Recognition of tick salivary cystatin-L by an antibody Fv

An arginine stands out from the beta sheet of salivary cystatin-L, a protein of the tick Ixodes scapularis, offering a charged tip for hydrogen bonds and a long stem for nonpolar contact. The antibody Fv followed here sits over this arginine and the neighbouring strands and loops. All structures and binding outcomes are computational predictions, and none has been measured.

The target sequence: TGVFGGYSERANHQANPEFLNLAHYATSTWSAQQPGKTHFDTVAEVVKVETQVVAGTNYRLTLKVAESTCELTSTYNKDTCLPKADAAHRTCTTVVFENLQGDKSVSPFECEAA

The starting Fv: VH: QVQLQESGPGLVKPSETLSLTCTVSGFIDVGDEFHWVRQAPGKGLEWLGVIFFNGVPLYNTPFTSRLTISVDTSKNQFSLKLSSVTAADTAVYYCARQRIYGLDHWGQGTLVTVSS VL: EIVLTQSPDFQSVTPKEKVTITCRASQSVDSYLHWYQQKPDQSPKLLIKHASTLQSGIPSRFSGSGSGTDFTLTINSLEAEDAATYYCQQSSGGLYTFGQGTKLEIK

This is the structural model for those sequences.
């Protein structure tokens, strides 16, 4: 039983495509659950990735997000669900917890005002 | 908005167990960490430990043999037990939350005096 | 253990002056350094998070700078209400630590 619990920023996070995949998972999943939404939100940029080992792993993601072209009635696809041309980008932070079995849960996004 | 409130006995006899509860108004989320910090009269802040949203605790090294932190998510409460107390454990005890950076919400603090 | 050493321990200052408080870490904490204000008989209040980000609701006269081992809290034009004790705190490792505190009094 080792000591853990600190966050560390992932250097060169852009080089790991799994962080981008995680960001799209979190953003599409959270936005689809929000009252009044008609379209998925999507990831414009992964600004920062921080990780914390806590019997599983917390991934704290700092993201630029925008409303995408994809309606919630469709299937989210990170390669085709692009930001709407006039969508405001906003900076948000979320935490994705991945347990030891690989199950993921997404915290509420906390965003700066546009 | 989240609010934290400490509760528990203000007087504890030496060698007994100090027991406190922090009640959280609002939602507990996977990114939340709940910390205990104390301050002896006239002294600085001393970090005691944390409990993560999943119930896993981490304790400051001097307290690993005496400190237990636990959470009851059904009541939005987390607790502190410090066994074998002495006068040196007399302090104001704070609970606090960290969600992203820093301990951004603190309880009002509760004074615990260890005296016969 | 990461030790945080603040300087000065105490300072008596005149309103409207610029005040600088330093915090030195015994090893790098990157930018995981936060500043708190504590007035007598009150809970600490977060002022600056992640080295330099101003917490919501905190006056812009407060600012923070630094990374690694050397950090500074600046109060650009001191107000009487700023008389308090100031603490730095690191969250880089799993075990958090606080500096010993800096008490500011107003002349």
């Amino acid at each position: 039983t080792g000591v853990f619990g600190g966050y560390s920023e992932r250097a060169n996070h852009q080089a790991n495509p799994e962080f981008l995949n995680l960001a799209h998972y979190a953003t599409s999943t959270w936005s689809a659950q929000q009252p009044g939404k008609t379209h998925f939100d999507t990831v414009a940029e992964v600004v920062k990735v921080e990780t914390q080992v806590v019997a599983g792993t917390n991934y704290r993601l700092t993201l630029k997000v925008a409303e995408s072209t994809c309606e919630l009635t469709s299937t989210y696809n990170k390669d085709t669900c692009l930001p709407k041309a006039d969508a405001a980008h906003r900076t948000c932070t979320t935490v994705v917890f991945e347990n030891l079995q690989g199950d993921k849960s997404v915290s509420p996004f906390e965003c700066e005002a546009a | 908005q989240v609010q934290l409130q400490e509760s528990g006995p203000g007087l504890v006899k030496p060698s007994e167990t100090l027991s406190l509860t922090c009640t959280v108004s609002g939602f507990i989320d996977v990114g939340d960490e709940f910390h205990w910090v104390r301050q002896a009269p006239g002294k600085g802040l001393e970090w005691l430990g944390v409990i993560f949203f999943n119930g896993v605790p981490l304790y400051n090294t001097p307290f690993t043999s005496r400190l237990t932190i636990s959470v009851d998510t059904s009541k939005n409460q987390f607790s502190l037990k410090l066994s074998s107390v002495t006068a040196a454990d007399t302090a104001v005890y704070y609970c606090a939350r960290q969600r992203i950076y820093g301990l951004d919400h603190w309880g009002q603090g509760t004074l615990v005096t260890v005296s016969s | 253990e990461i030790v945080l050493t603040q300087s000065p321990d105490f300072q008596s200052v005149t309103p409207k002056e610029k005040v600088t408080i330093t915090c030195r870490a015994s090893q790098s904490v990157d930018s995981y350094l936060h500043w708190y204000q504590q007035k007598p008989d009150q809970s600490p209040k977060l002022l600056i998070k992640h080295a330099s980000t101003l917490q919501s609701g905190i006056p812009s006269r407060f600012s923070g700078s630094g990374s690694g081992t050397d950090f500074t809290l600046t109060i650009n034009s001191l107000e009487a209400e700023d008389a308090a004790t100031y603490y730095c705190q690191q969250s880089s490792g799993g075990l958090y630590t606080f500096g010993q505190g800096t008490k500011l009094e107003i002349k």

Antibody residues are marked VH or VL and numbered sequentially along each chain. At the start, the arginine, target R60, hydrogen-bonds to the backbone of VH I100 and lies against VH Y101. That tyrosine and VL Y32 both bond to target E50. CDR-H1 covers target V95, F97, S107 and P108, while CDR-H2 reaches target F4, G5, Q52 and V54. Each round alters the template, the best design so far, and is judged against it.

Round 1 makes VH V30P, and the design is far less likely to bind, by the model. The valine rests on target V95, F97 and S107, whereas the proline variant cannot be placed reliably. Proline restricts the backbone and may distort CDR-H1 in this sequence.

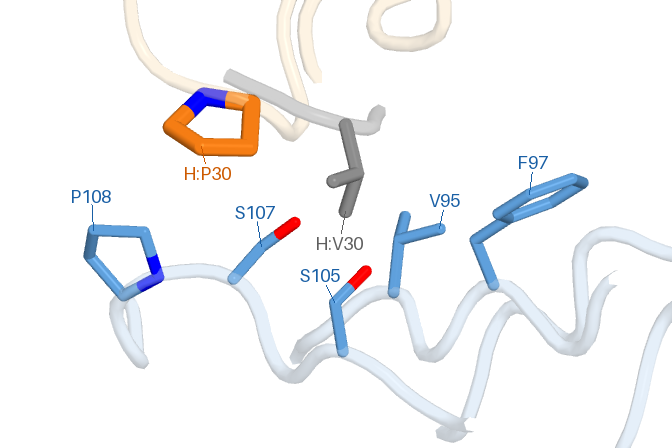
VH V30P is shown with the old side chain in gray, the new one in orange, and target V95, F97, S105, S107 and P108 in blue. Each close-up shows one of several predicted models, with close polar atoms joined by dashes; a bond that most other predictions lack is treated as absent in the text.

Round 2 combines VH D29F+V30P+L58F and is superior by the score. VH F29 keeps the aspartate's contacts with target S107 and P108 and adds V106, while VH P30 lies on target F97 and S105. In CDR-H2, where the leucine only grazes target F4 and G5, VH F58 settles against both and against V54. Target E110 trades its salt bridge with VH R99 for one with VL K49, though the like charge of VH D104 also comes close. The new rings plausibly bury more surface and offset or accommodate the proline, but their separate effects are unknown. This design becomes the template.

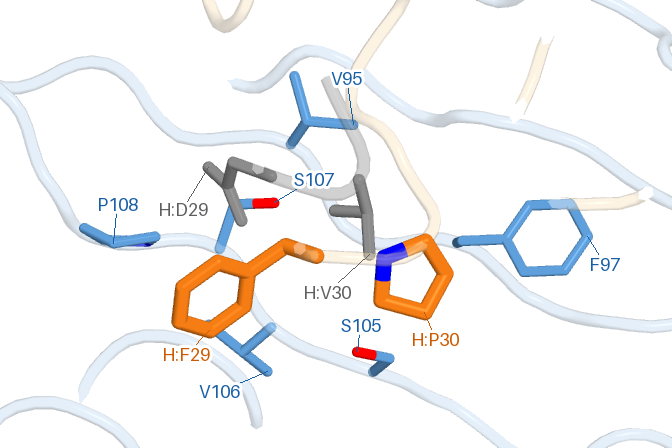
VH D29F+V30P is shown beside target V95, F97 and S105 to P108.

Round 3, VH F29V+E33W with VL L95I, is probably inferior by the score. VH V29 retains only target P108. VH W33 presses on target F4, Q52 and V54, where the glutamate merely brushes target Y7 and Q52. In CDR-L3, the isoleucine gives up the leucine's contact with target F4 and just reaches V3. VH P30 also leaves target F97, so losses may outweigh what the tryptophan adds.

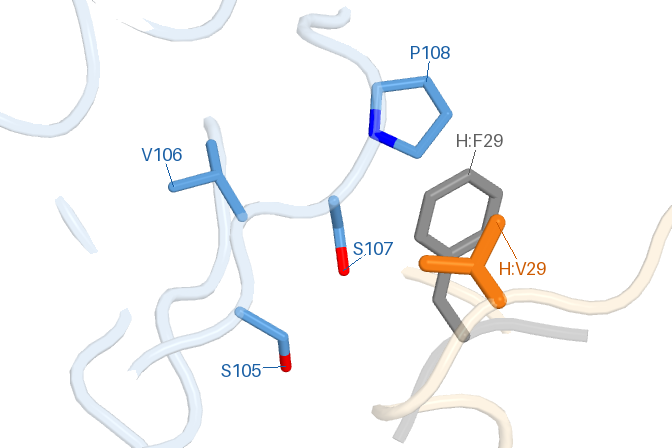
VH F29V is shown with target S105, V106, S107 and P108.

In round 4, VH F29L+V56A+F58N leaves the Fv less likely to bind, by the model. VH L29 loses target V106, and VH A56 meets target F4 in place of the valine's light touch on target V54 and A55. VH N58 exchanges broad ring contact for a hydrogen bond to the backbone of target F4, and VH Y101 loses its bond to target E50. Removing the aromatic rings is a plausible cause, although no change is isolated.

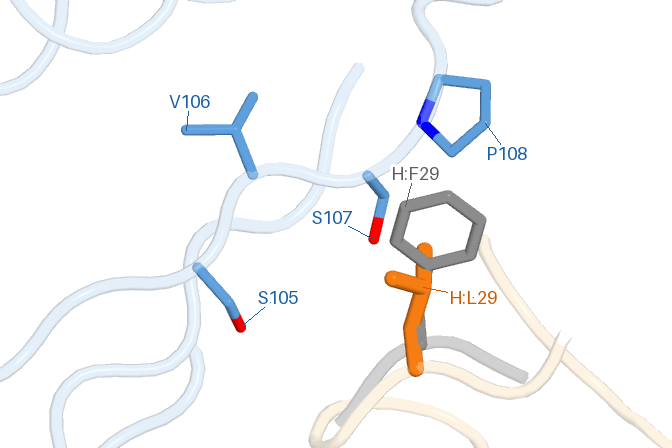
VH F29L appears alongside target S105 to P108.

Round 5 brings VH F29M+V56Q+Q98E, which is far inferior by the score. In the template, VH F29 covers target V106 to P108, VH V56 skims target V54 and A55, and VH Q98 just reaches target R60. The variant has no dependable docked structure, so contacts cannot show which change is responsible.

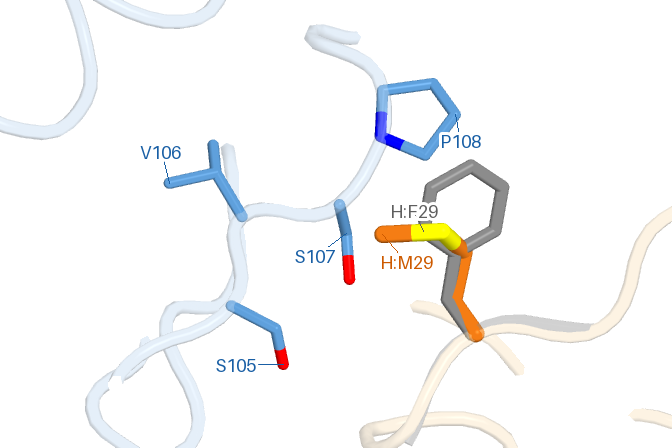
VH F29M is drawn with target S105 to P108.

Round 6 tests VH Q98M alone, and by the model it is probably less likely to bind. Methionine, like glutamine, makes only glancing contact with target R60. Nearby in CDR-H3, VH I100 gains target V95 and VH Y101 gains target T93, but the tyrosine's hydrogen bond to target E50 disappears. The added nonpolar contact may not repay that loss.

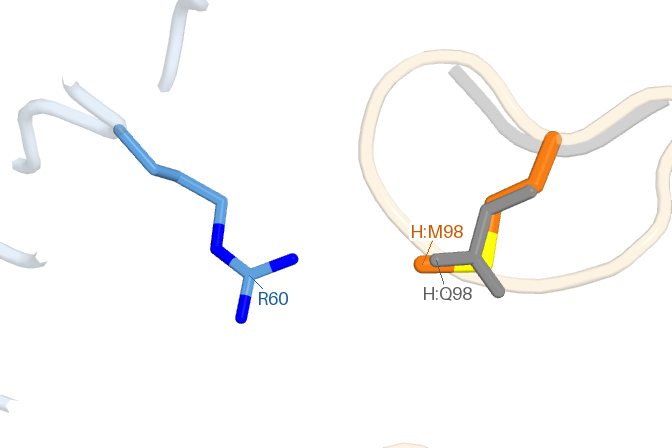
VH Q98M is shown next to target R60.

Round 7, VH F52N with VL Y32S+Y96F, is about level by the score. VH F52 lies against target Q52 and V54, while the asparagine only skirts target V54 and N58. VL S32 loses the tyrosine's hold on target E50, and VL position 96 has no lasting contact in either form. New contacts elsewhere, including VH N54 with target F97 and VH V56 with target F4, may compensate. The template stays.

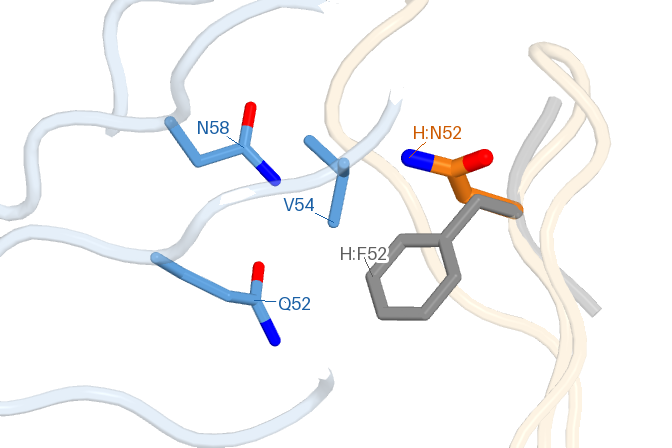
VH F52N is shown among target Q52, V54 and N58.

With VH Q98D, round 8 is probably inferior by the score. The shorter, acidic side chain loses the faint contact with target R60 and forms no salt bridge. VH F52 and VH V56 gain contacts with target G5 and F4, respectively, so the interface offers little explanation.

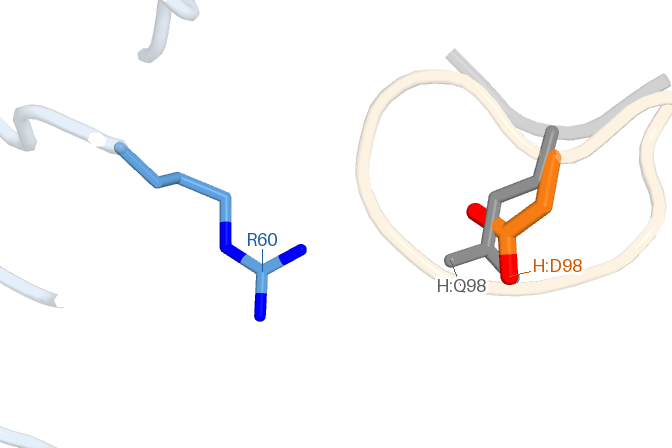
VH Q98D is drawn with target R60.

Round 9 makes VH F58W, and the design is about as likely to bind as the template, by the model. Tryptophan keeps target F4 but loses G5 and V54. Meanwhile VH N54 gains a hydrogen bond to the backbone of target A55, and VL T53 gains one to target E112. A larger aromatic ring seems tolerated here, but it is not carried forward.

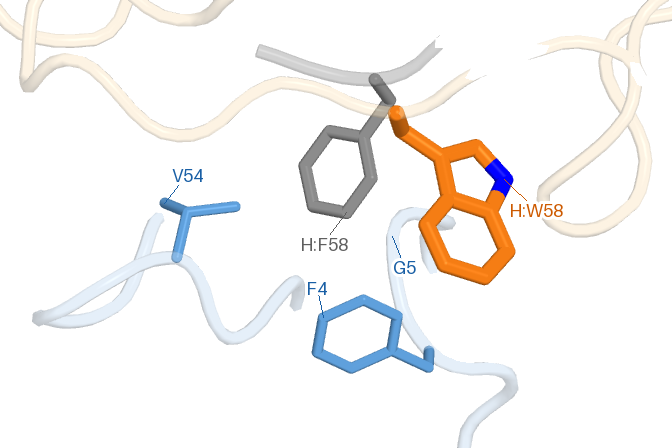
VH F58W is shown with target F4, G5 and V54.

Round 10 joins VH F29L+E33Q+F58G and is inferior by the score. VH L29 holds only target S107, and VH G58, lacking a side chain, scarcely reaches target F4. VH Q33 turns a marginal contact with target Q52 into a hydrogen bond. As in round 4, a new polar bond appears not to make up for the loss of both phenylalanines.

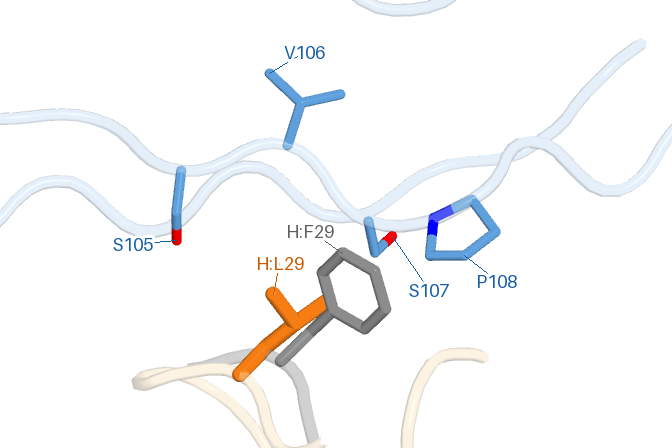
VH F29L is shown near target S105, V106, S107 and P108.

Round 11 isolates VH F29M, which is far less likely to bind, by the model. The ring's fit along target V106, S107 and P108 gives way to an uncertain placement of the whole Fv. Methionine is also hydrophobic, which suggests that a flat, rigid shape matters here. This change alone could account for round 5.

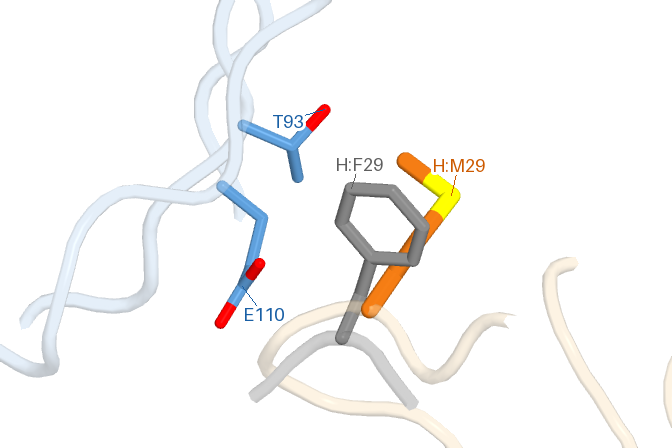
VH F29M is shown with target T93 and E110, with the old binder laid onto the new pose.

In round 12, VH I100H is inferior by the score. The isoleucine sits on target T93, T94 and E110. Histidine keeps the backbone bond to target R60 and adds hydrogen bonds to the backbone of target T93 and P108, but loses T94. Burying a polar ring means stripping away water, a cost the new bonds may not recover.

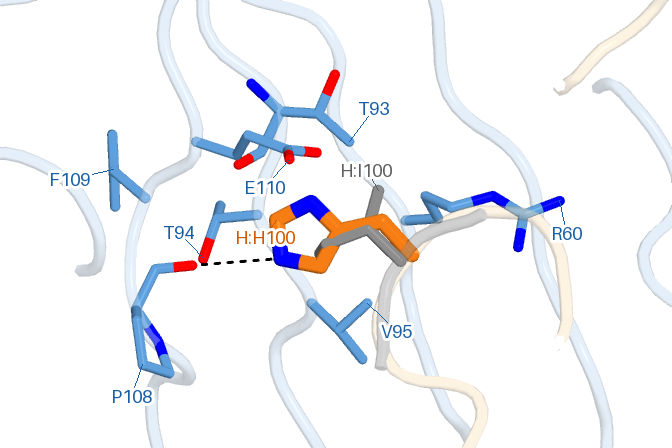
VH I100H is shown with target R60, T93 to V95 and P108 to E110.

Round 13 tries VH I100V, and the score is essentially unchanged. Valine preserves the backbone bond to target R60 and the contacts with target T93 and E110. It too loses target T94, so that loss alone is unlikely to explain the histidine result. A nonpolar, beta-branched side chain seems to suit the position, and the template keeps isoleucine.

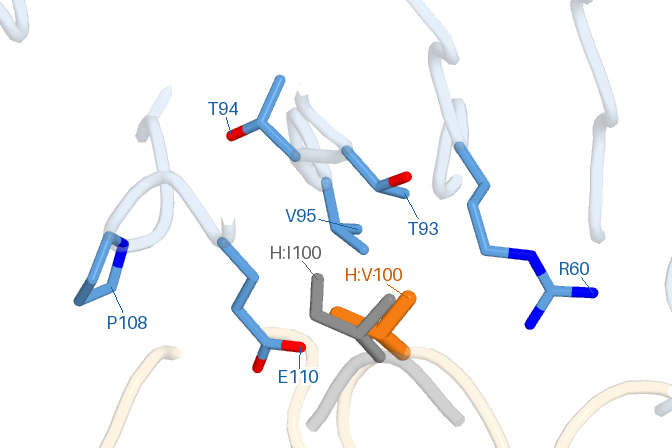
VH I100V is drawn with target R60, T93 to V95, P108 and E110.

Round 14 makes VH E33S, and the Fv is far more likely to bind, by the model. The glutamate in CDR-H1 only brushes target Y7 and Q52, and serine makes no persistent contact at all. No new interaction explains the gain. One inference is that glutamate carries a poorly paired charge into the interface, and a small neutral residue relieves that burden. This design becomes the template.

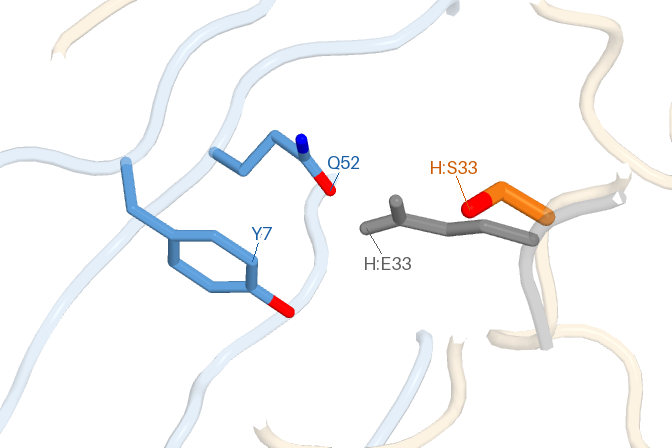
VH E33S is shown with target Y7 and Q52.

Round 15, VH P57T, is superior by the score. Neither residue makes steady contact with the target, so the effect is presumably indirect. Replacing proline may let the CDR-H2 backbone relax beside VH F58. The threonine joins the template.

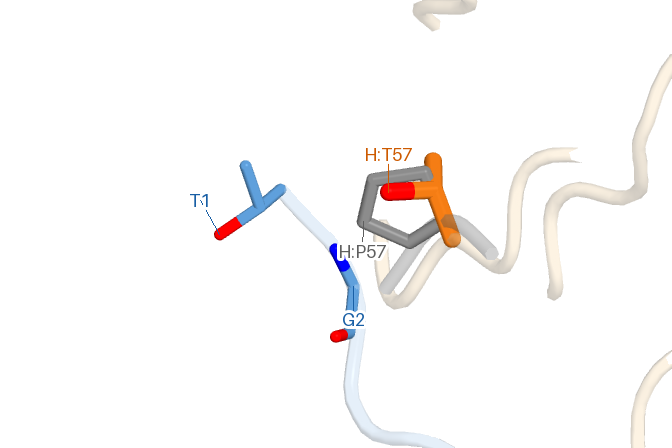
VH P57T is shown with target T1 and G2.

Round 16 introduces VH V56W and is far inferior by the score. Where valine lightly touches target V54 and A55, tryptophan lies against both, covers target T1 to V3, and bonds to the backbone of target T1 and G2. However, VH F29 shifts from target P108 toward V95 and F97, and VH F58 loses target G5. The bulky ring may displace the Fv while pinning a chain end that is costly to order.

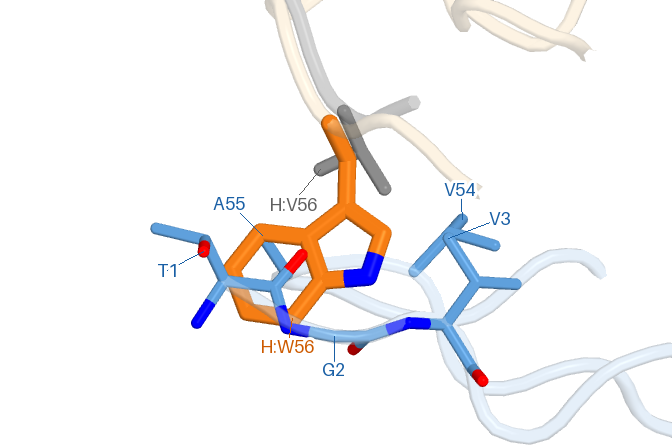
VH V56W is shown among target T1, G2, V3, V54 and A55.

In round 17, VH I100M with VL G94V+L95F is less likely to bind, by the model. Methionine reproduces the isoleucine's contacts. VL V94 rests on target G5, where glycine only skims target F4 to G6, and VL position 95 still has no regular partner. VH F29 again moves toward target V95 and F97, and both it and VH R99 leave target P108. That shift may be the cost, but it cannot be assigned to one change.

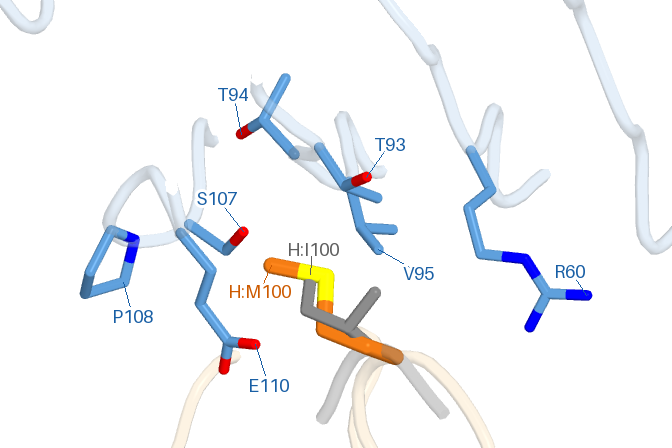
VH I100M is shown with target R60, T93 to V95, S107, P108 and E110.

The best design overall is the template from round 15, carrying VH D29F+V30P+E33S+P57T+L58F with VL unchanged. It is far superior to the start by the score, and its interface is predicted with confidence.

Its sequence: VH: QVQLQESGPGLVKPSETLSLTCTVSGFIFPGDSFHWVRQAPGKGLEWLGVIFFNGVTFYNTPFTSRLTISVDTSKNQFSLKLSSVTAADTAVYYCARQRIYGLDHWGQGTLVTVSS VL: EIVLTQSPDFQSVTPKEKVTITCRASQSVDSYLHWYQQKPDQSPKLLIKHASTLQSGIPSRFSGSGSGTDFTLTINSLEAEDAATYYCQQSSGGLYTFGQGTKLEIK

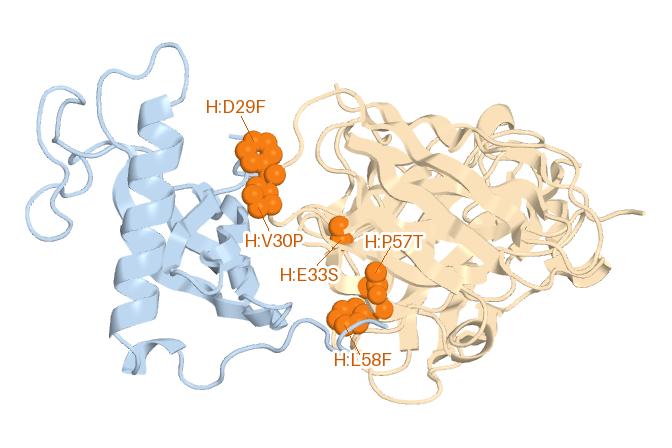
The final complex is shown with the target in pale blue, the binder in pale orange, and side chains that differ from the start as orange spheres.

The predictions favor a binder that sets aromatic rings on this target's loops. Phenylalanine at VH 29 covers target S107 and P108, with VH P30 beside it on target F97 and S105. Phenylalanine or tryptophan at VH 58 meets target F4. Over the sheet, isoleucine or valine at VH 100 lies on target T93 and E110 while its backbone bonds to target R60. Polar contacts complete the modelled interface: VH Y101 and VL Y32 with target E50, VH N54 with the backbone of target V54 and A55, VL H50 with target K48, and VL K49 with target E110. VL Y32 and VH F52 appear replaceable, at least in the combination tried.

Away from direct contact, the predictions favor a small neutral serine at VH 33, threonine over proline at VH 57, and probably glutamine at VH 98. They disfavor methionine at VH 29, histidine at VH 100, tryptophan at VH 56, and proline at VH 30 without its accompanying changes. Extra contacts alone do not improve predicted binding, and those that come with burying a polar ring or drawing VH F29 away from target P108 appear best avoided.